# Fitting a minibinder to a Musaceae globin

A helical histidine, able both to form hydrogen bonds and to offer a flat ring for packing, stood out in the largely nonpolar binding site of this globin domain-containing protein from Musaceae. Its partner was a 65-residue minibinder with three helices. All structures and binding outcomes here came from prediction rather than measurement.

Target sequence: MENSEGAQAIAFSEEQEALVVNSWNVMKQHAADTALSFFLKIFEIAPSATQLFSFLRDADVSLDKNPKLKAHAMAVFTMACESAAQLRKTGKVAVRETTLKKLGATHMNSGVIDEHFEVVKFALLETIKDAVPEMWCPEMKDAWGQAYDHLAAAMKEEMKLLSASV

Starting binder: MSPEEILRSLANIFFYLYYFLFFRMKESGLVGLLSKEQIDRVRDSMKDMAKDNPFQQRLQEELFQ

Backbone model:
Amino acid sequence: MENSEGAQAIAFSEEQEALVVNSWNVMKQHAADTALSFFLKIFEIAPSATQLFSFLRDADVSLDKNPKLKAHAMAVFTMACESAAQLRKTGKVAVRETTLKKLGATHMNSGVIDEHFEVVKFALLETIKDAVPEMWCPEMKDAWGQAYDHLAAAMKEEMKLLSASV
Amino acid sequence: MSPEEILRSLANIFFYLYYFLFFRMKESGLVGLLSKEQIDRVRDSMKDMAKDNPFQQRLQEELFQ
């Protein structure tokens, strides 16, 4: 694979893709509980993040028993894991072109963004470890970590381009 | 960093995380894996996150058009 064309193949192999796809197929069978655990881990590391979600502000139940959080988490976790599983297939998407023609751009604080992407990565890896411990090994951790790093790098690059278009 | 700055940064990060994940689902033809209720929940959360950011509001509106 040529590096000038996005070089993604060097960092995310077919073997790593298979590890992600196979473990995701197992986790799908109880995805709602797994997804809830993912968000609970994020909130353990960054408790103020609960303030982002209006459906948590007036809840009468604990986070781990909140059905709205569980449903929300399942949607987000599904999007993340499907994106990771399809990473080699989907490639990069030129969202910026459409945005620049129709909308403006805004400033992004890159240092804080990097730190928070690492929080999400840690929560994700711990979630997978807990959900499929029988499949967890250094190779599985590397596969999911690499998949996440590729998604995060694409998101950061898009955010940087959007900020620069001002 | 002040509590207000931390919360704004978190809102920005979650907004763009949701934006790019949903956009990639659309480009991959995989939105059908989500129920209408799940799509609505993502949309509504992004609207809340973008409430003080006109640029993000326009991105969210375009994404769910």

That histidine, target H72, was hydrogen-bonded to binder Y18 and S45. Nearby, target M79 was surrounded by binder L21, F22, M25, L34 and V42. Each trial made one or more swaps in the parent, meaning the best design so far, and was judged against it.

## Trial 1: R41S

With R41S in the binder's second helix, predicted binding improved. Arginine had rested against target A71 and H72; serine gave up A71 but stayed against H72 and formed a hydrogen bond to it. A short polar side chain may have suited the histidine better than a long, charged one. This variant became the parent.

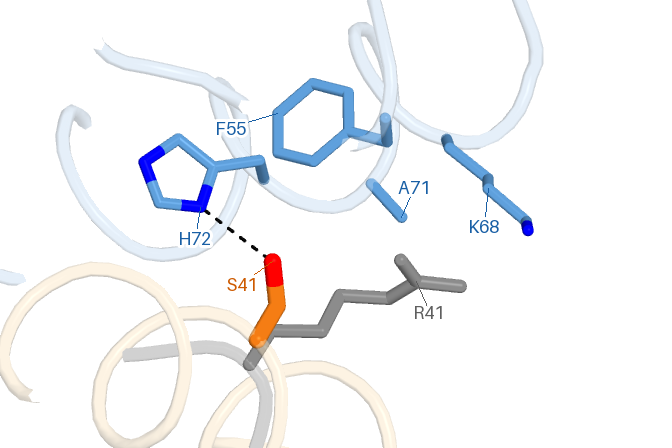
R41S beside target A71 and H72, with the old side chain gray, the new one orange and target residues blue. Dashes in these pictures mark polar contacts in a single prediction; the discussion ignores those that don't recur across predictions.

## Trial 2: Y18T and L21F

Y18T with L21F, both in the first helix, was a probable wash. Threonine lost the tyrosine's hydrogen bond to target H72 and its packing against F53, H72 and V76. Phenylalanine at 21 kept target M79 and A80 while adding S83 and L151. Gain may have offset loss, but neither swap was tested alone. The parent stayed.

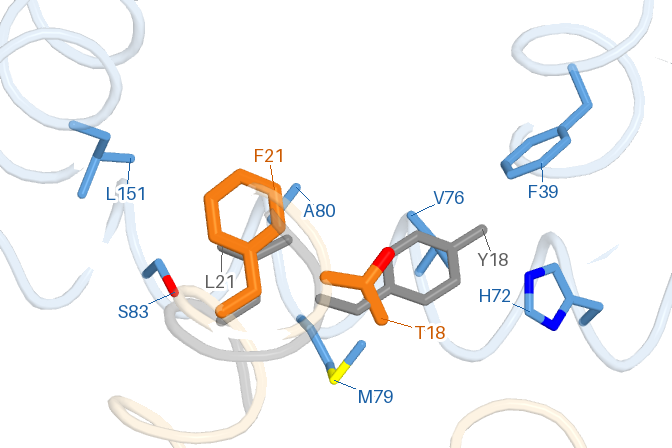
Y18T and L21F with target H72, V76, M79, S83 and L151.

## Trial 3: Y16R and Y18N

The Y16R and Y18N variant's engagement with the target likely faded. In the first helix, position 16 traded nonpolar contact with target M108 and M159 for a salt bridge to E158, while asparagine at 18 only grazed the target and lacked the H72 hydrogen bond. The charge pair apparently could not make up for removing both rings, and the swaps were dropped.

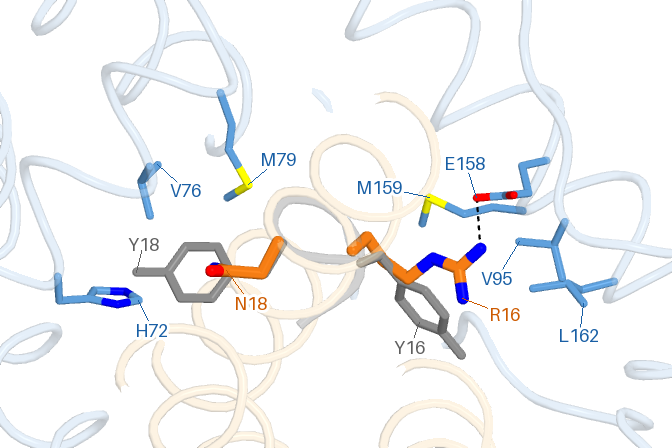
Y16R and Y18N with target H72, V76, E158 and M159.

## Trial 4: N53L

A binder loop received N53L, and the predicted outcome was essentially no change. Asparagine had only brushed target T106, and leucine found no lasting contact. A hydrophobic side chain presumably offered little with no surface to cover. The swap was not kept.

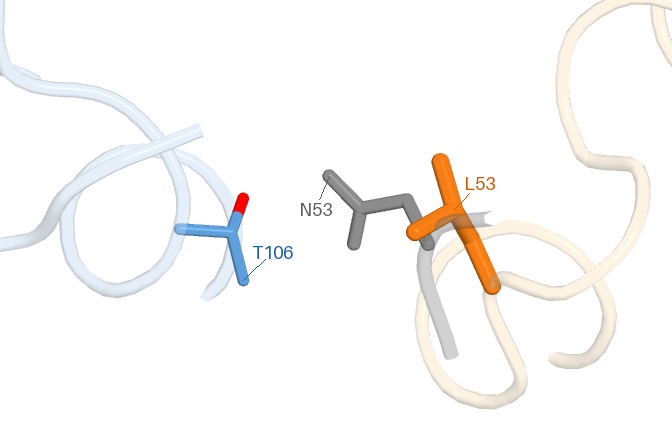
N53L near target T106.

## Trial 5: L21M and M49V

With L21M and M49V, modelled binding suffered. Methionine at 21 met target M79 and A80 as leucine had, but the shorter valine at 49, in the second helix, no longer reached target F53. That lost contact was a plausible cause, although the pairing left the blame unresolved. The parent was retained.

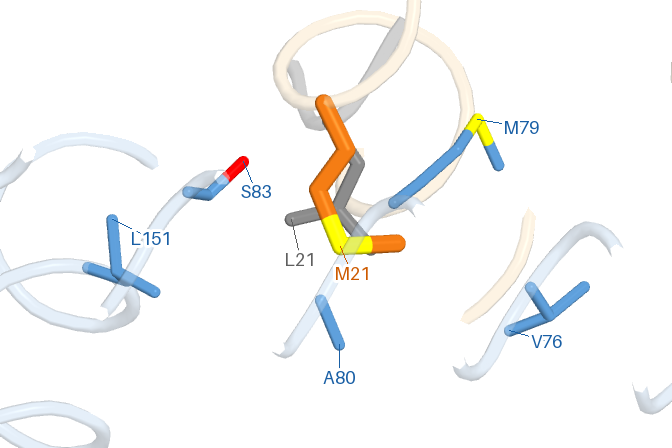
L21M beside target M79 and A80.

## Trial 6: Q38W

Q38W, in the second helix, was a probable impairment. Glutamine had lain against target A75; tryptophan spread across H72, V76 and M79 as well. The binder shifted, and its L10 lost target S48 and H116. The large ring may have won local contact by unseating the rest of the interface, and it was discarded.

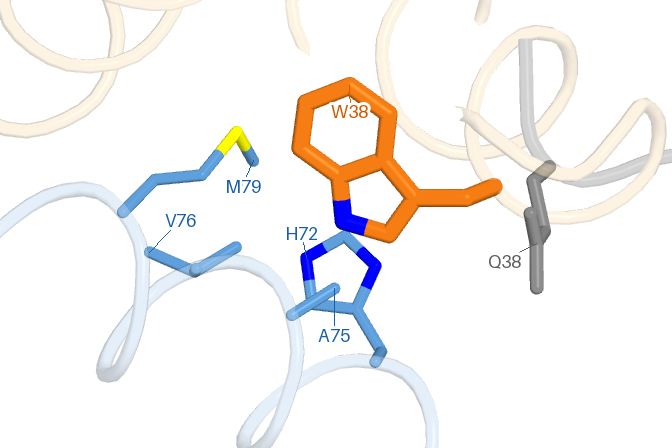
Q38W with target H72, A75, V76 and M79, the old binder overlaid on the new pose.

## Trial 7: L7E

The L7E variant's engagement likely remained steady. Leucine, early in the first helix, had leaned on target Q51 and L52, which glutamate merely skimmed. Tolerance of both a charge and looser packing suggested that this contact contributed little. The parent kept its leucine.

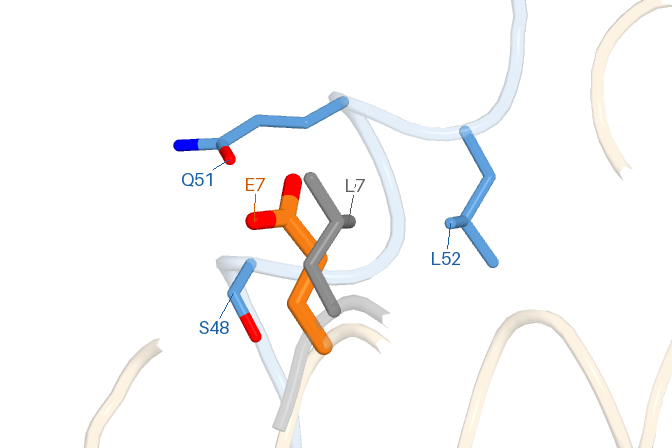
L7E near target S48, Q51 and L52.

## Trial 8: L59F

The third helix received L59F, and computed binding was about the same. Leucine had lightly touched target T99, L100 and L103, whereas phenylalanine settled against K102 and L162. The contacts did not explain why closer packing brought no benefit. The parent was unchanged.

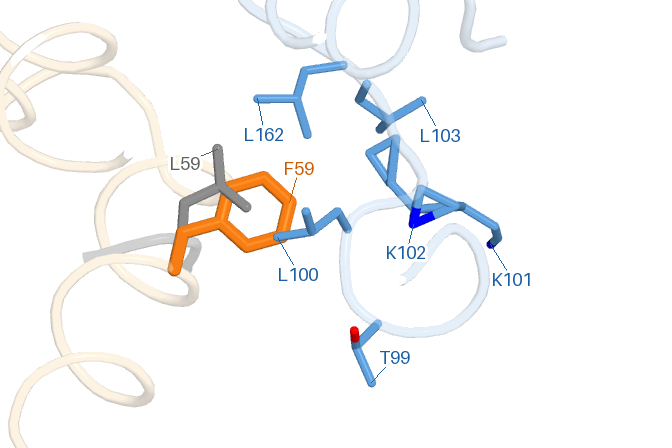
L59F among target T99, K102, L103 and L162.

## Trial 9: F23A and L33K

In the case of F23A and L33K, predicted binding suffered. Alanine removed the first helix's contact with target A94 and R96. Lysine, in the following loop, still lay against target E82 but brought its positive charge near target K28. Lost aromatic packing, repulsion or both could have been responsible, and neither swap was kept.

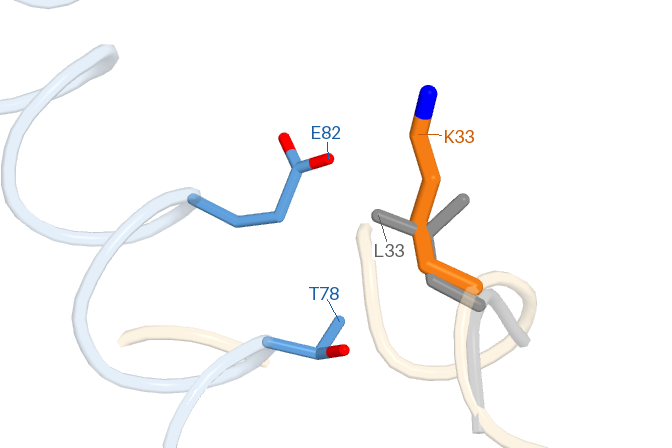
L33K beside target T78 and E82.

## Trial 10: L30F

L30F probably made no difference to binding. Leucine and phenylalanine at this loop position both rested on target Q86. The ring found no additional partner, so its extra nonpolar surface apparently went unused. The parent stood.

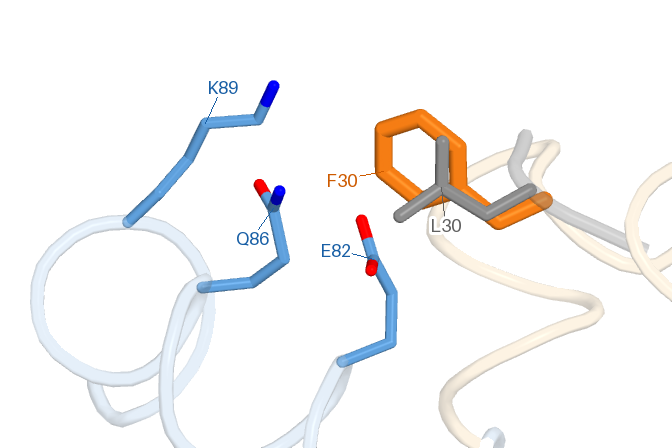
L30F with target E82, Q86 and K89.

## Trial 11: L7V

The L7V variant's hold on the target likely stayed level. The smaller valine retained target Q51 but lost L52. As with glutamate, loosening this contact seemed to cost little. The swap was not carried forward.

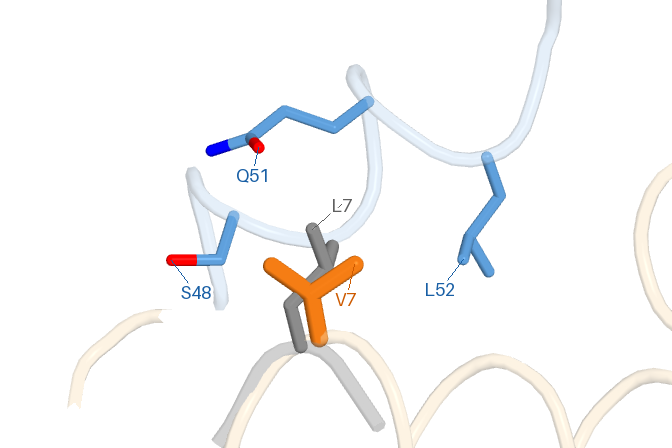
L7V near target S48, Q51 and L52.

## Trial 12: Q38F

The binder received Q38F, and the predicted outcome was a decline. Like tryptophan, phenylalanine reached beyond target A75 to H72, V76 and M79, and binder L10 again lost target S48 and H116. The same distant loss with both rings suggested that bulk at 38 disturbed the seating of the first helix. Glutamine remained.

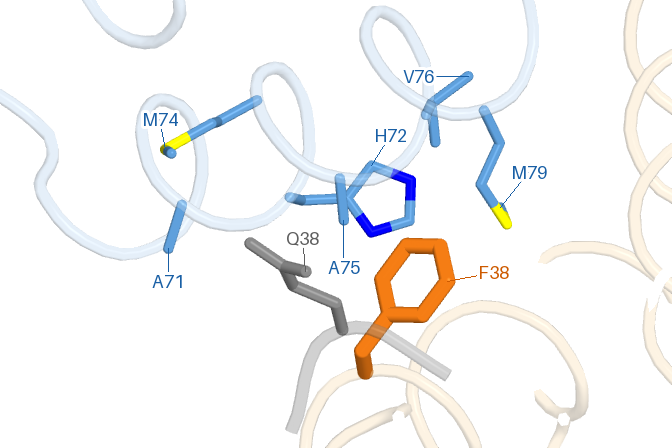
Q38F with target H72, A75, V76 and M79.

## Trial 13: P3F and L10F

With P3F and L10F in the first helix, modelled binding was essentially unaffected. Position 3, previously without a stable partner, now met target S48. Position 10 kept target L52 and H116 but exchanged S48 and A49 for A46. Packing seemed more redistributed than strengthened, and the parent stayed.

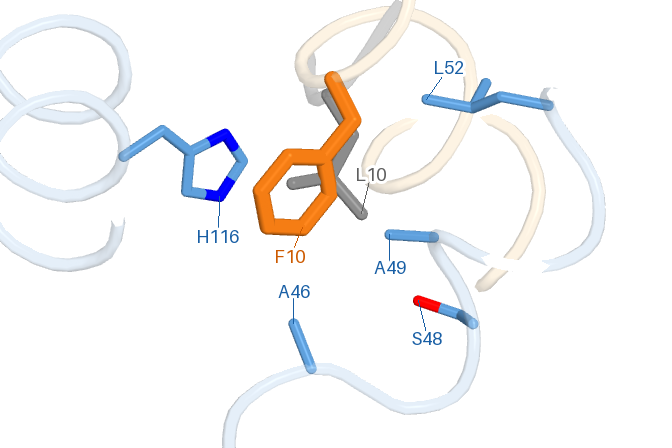
L10F among target A46, S48, A49, L52 and H116.

## Trial 14: E27M and S45G

E27M with S45G was a probable wash. Position 27, in the first helix, lost a faint contact with target A94, while glycine at 45, in the second, still grazed H72. Hydrogen bonds appeared from the backbone of binder S41 to target H72 and from binder D48 to the backbone of target S54, without evident benefit. Neither swap was retained.

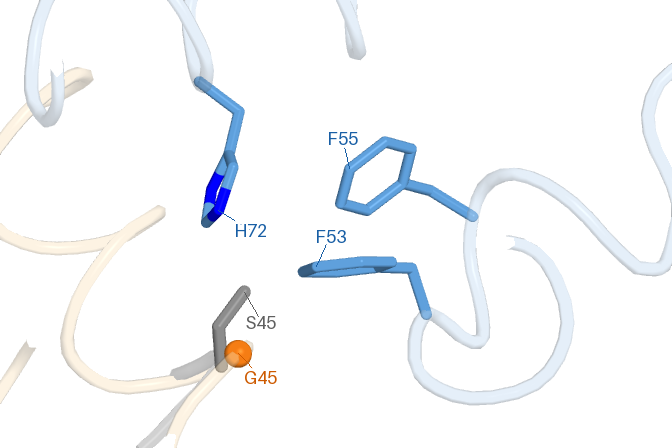
S45G near target F53, F55 and H72.

## Trial 15: L10F and Y16F

The L10F and Y16F variant's engagement likely held steady. Binder F10 repeated its contacts from trial 13, and position 16 kept target M159 while trading M108 for L162. The tyrosine hydroxyl thus appeared dispensable beside these nonpolar residues, at least in this pairing. The parent was unchanged.

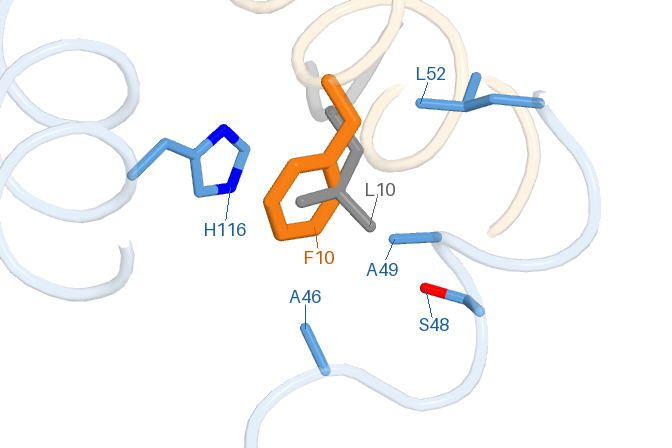
L10F with target A46, L52 and H116.

## Trial 16: I13F and L17F

The first helix received I13F and L17F, and the predicted outcome was an improvement. Position 13 kept target H116, gave up I113 and gained V112, F117 and V120. Position 17 kept target M155 and added V120 and Y148. One helical turn apart, the rings probably filled a shared hydrophobic surface more fully, outweighing binder F14's loss of target F53. Neither could be credited alone, and both entered the new parent.

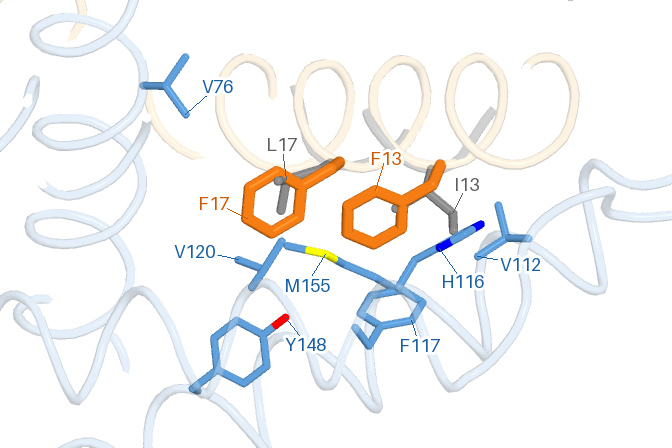
I13F and L17F with target V112, H116, F117, V120, Y148 and M155.

## Trial 17: M25V

With M25V, computed binding was about equal to the new parent's. Valine met target M79 just as methionine had, suggesting that a smaller nonpolar side chain sufficed at this point in the first helix. The swap was not adopted.

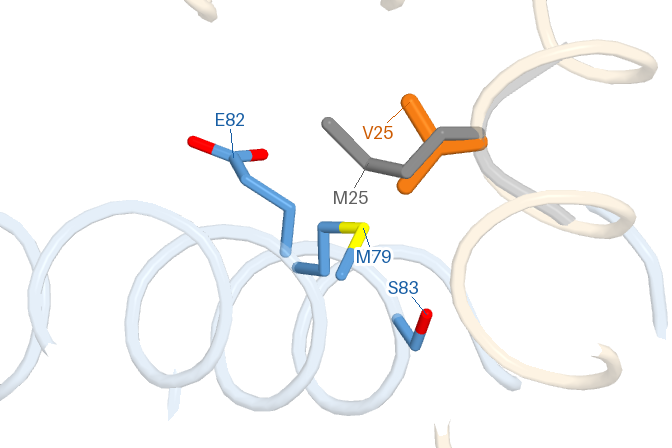
M25V beside target M79, E82 and S83.

## Trial 18: L7W and D48L

L7W with D48L was probably neutral for binding. Tryptophan preserved contact with target Q51 and L52 and added a hydrogen bond to the Q51 backbone. Leucine at 48, in the second helix, only skimmed the region of target S54, as aspartate had. Position 7 again seemed indifferent to its side chain, and the parent stood.

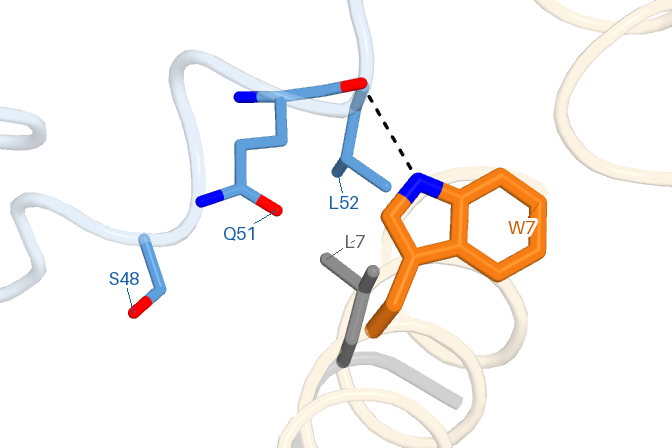
L7W near target S48, Q51 and L52.

## What the target favored

The best design was the parent from trial 16, carrying R41S, I13F and L17F. Its predicted binding was far better than the starting binder's, and its interface was modelled with confidence.

Final binder: MSPEEILRSLANFFFYFYYFLFFRMKESGLVGLLSKEQIDSVRDSMKDMAKDNPFQQRLQEELFQ

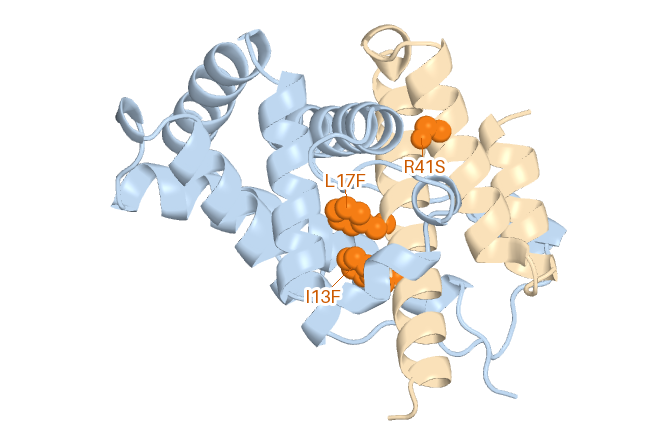
The final complex, with the target pale blue, the binder pale orange and side chains that differ from the start as orange spheres.

The predictions favored a hydrophobic first helix as the core of the interface, with phenylalanines together at binder 13 and 17 against target F117, V120, Y148 and M155. Nonpolar binder residues 21, 22, 25, 34 and 42 enclosed target M79. At target H72, they favored a small hydrogen-bonding serine at binder 41, alongside Y18, whose replacement was tolerated when paired with L21F. Binder positions 7, 10, 25, 30, 53 and 59 accepted the swaps tried without clear gain.

The predictions argued most directly against a large aromatic in place of binder Q38. Less certainly, because the swaps came in pairs, they favored keeping rings at binder 16, 18 and 23, leucine at 21 and methionine at 49, and avoiding positive charge at 33. Added bulk was favored where it appeared to fill hydrophobic space without unseating the first helix.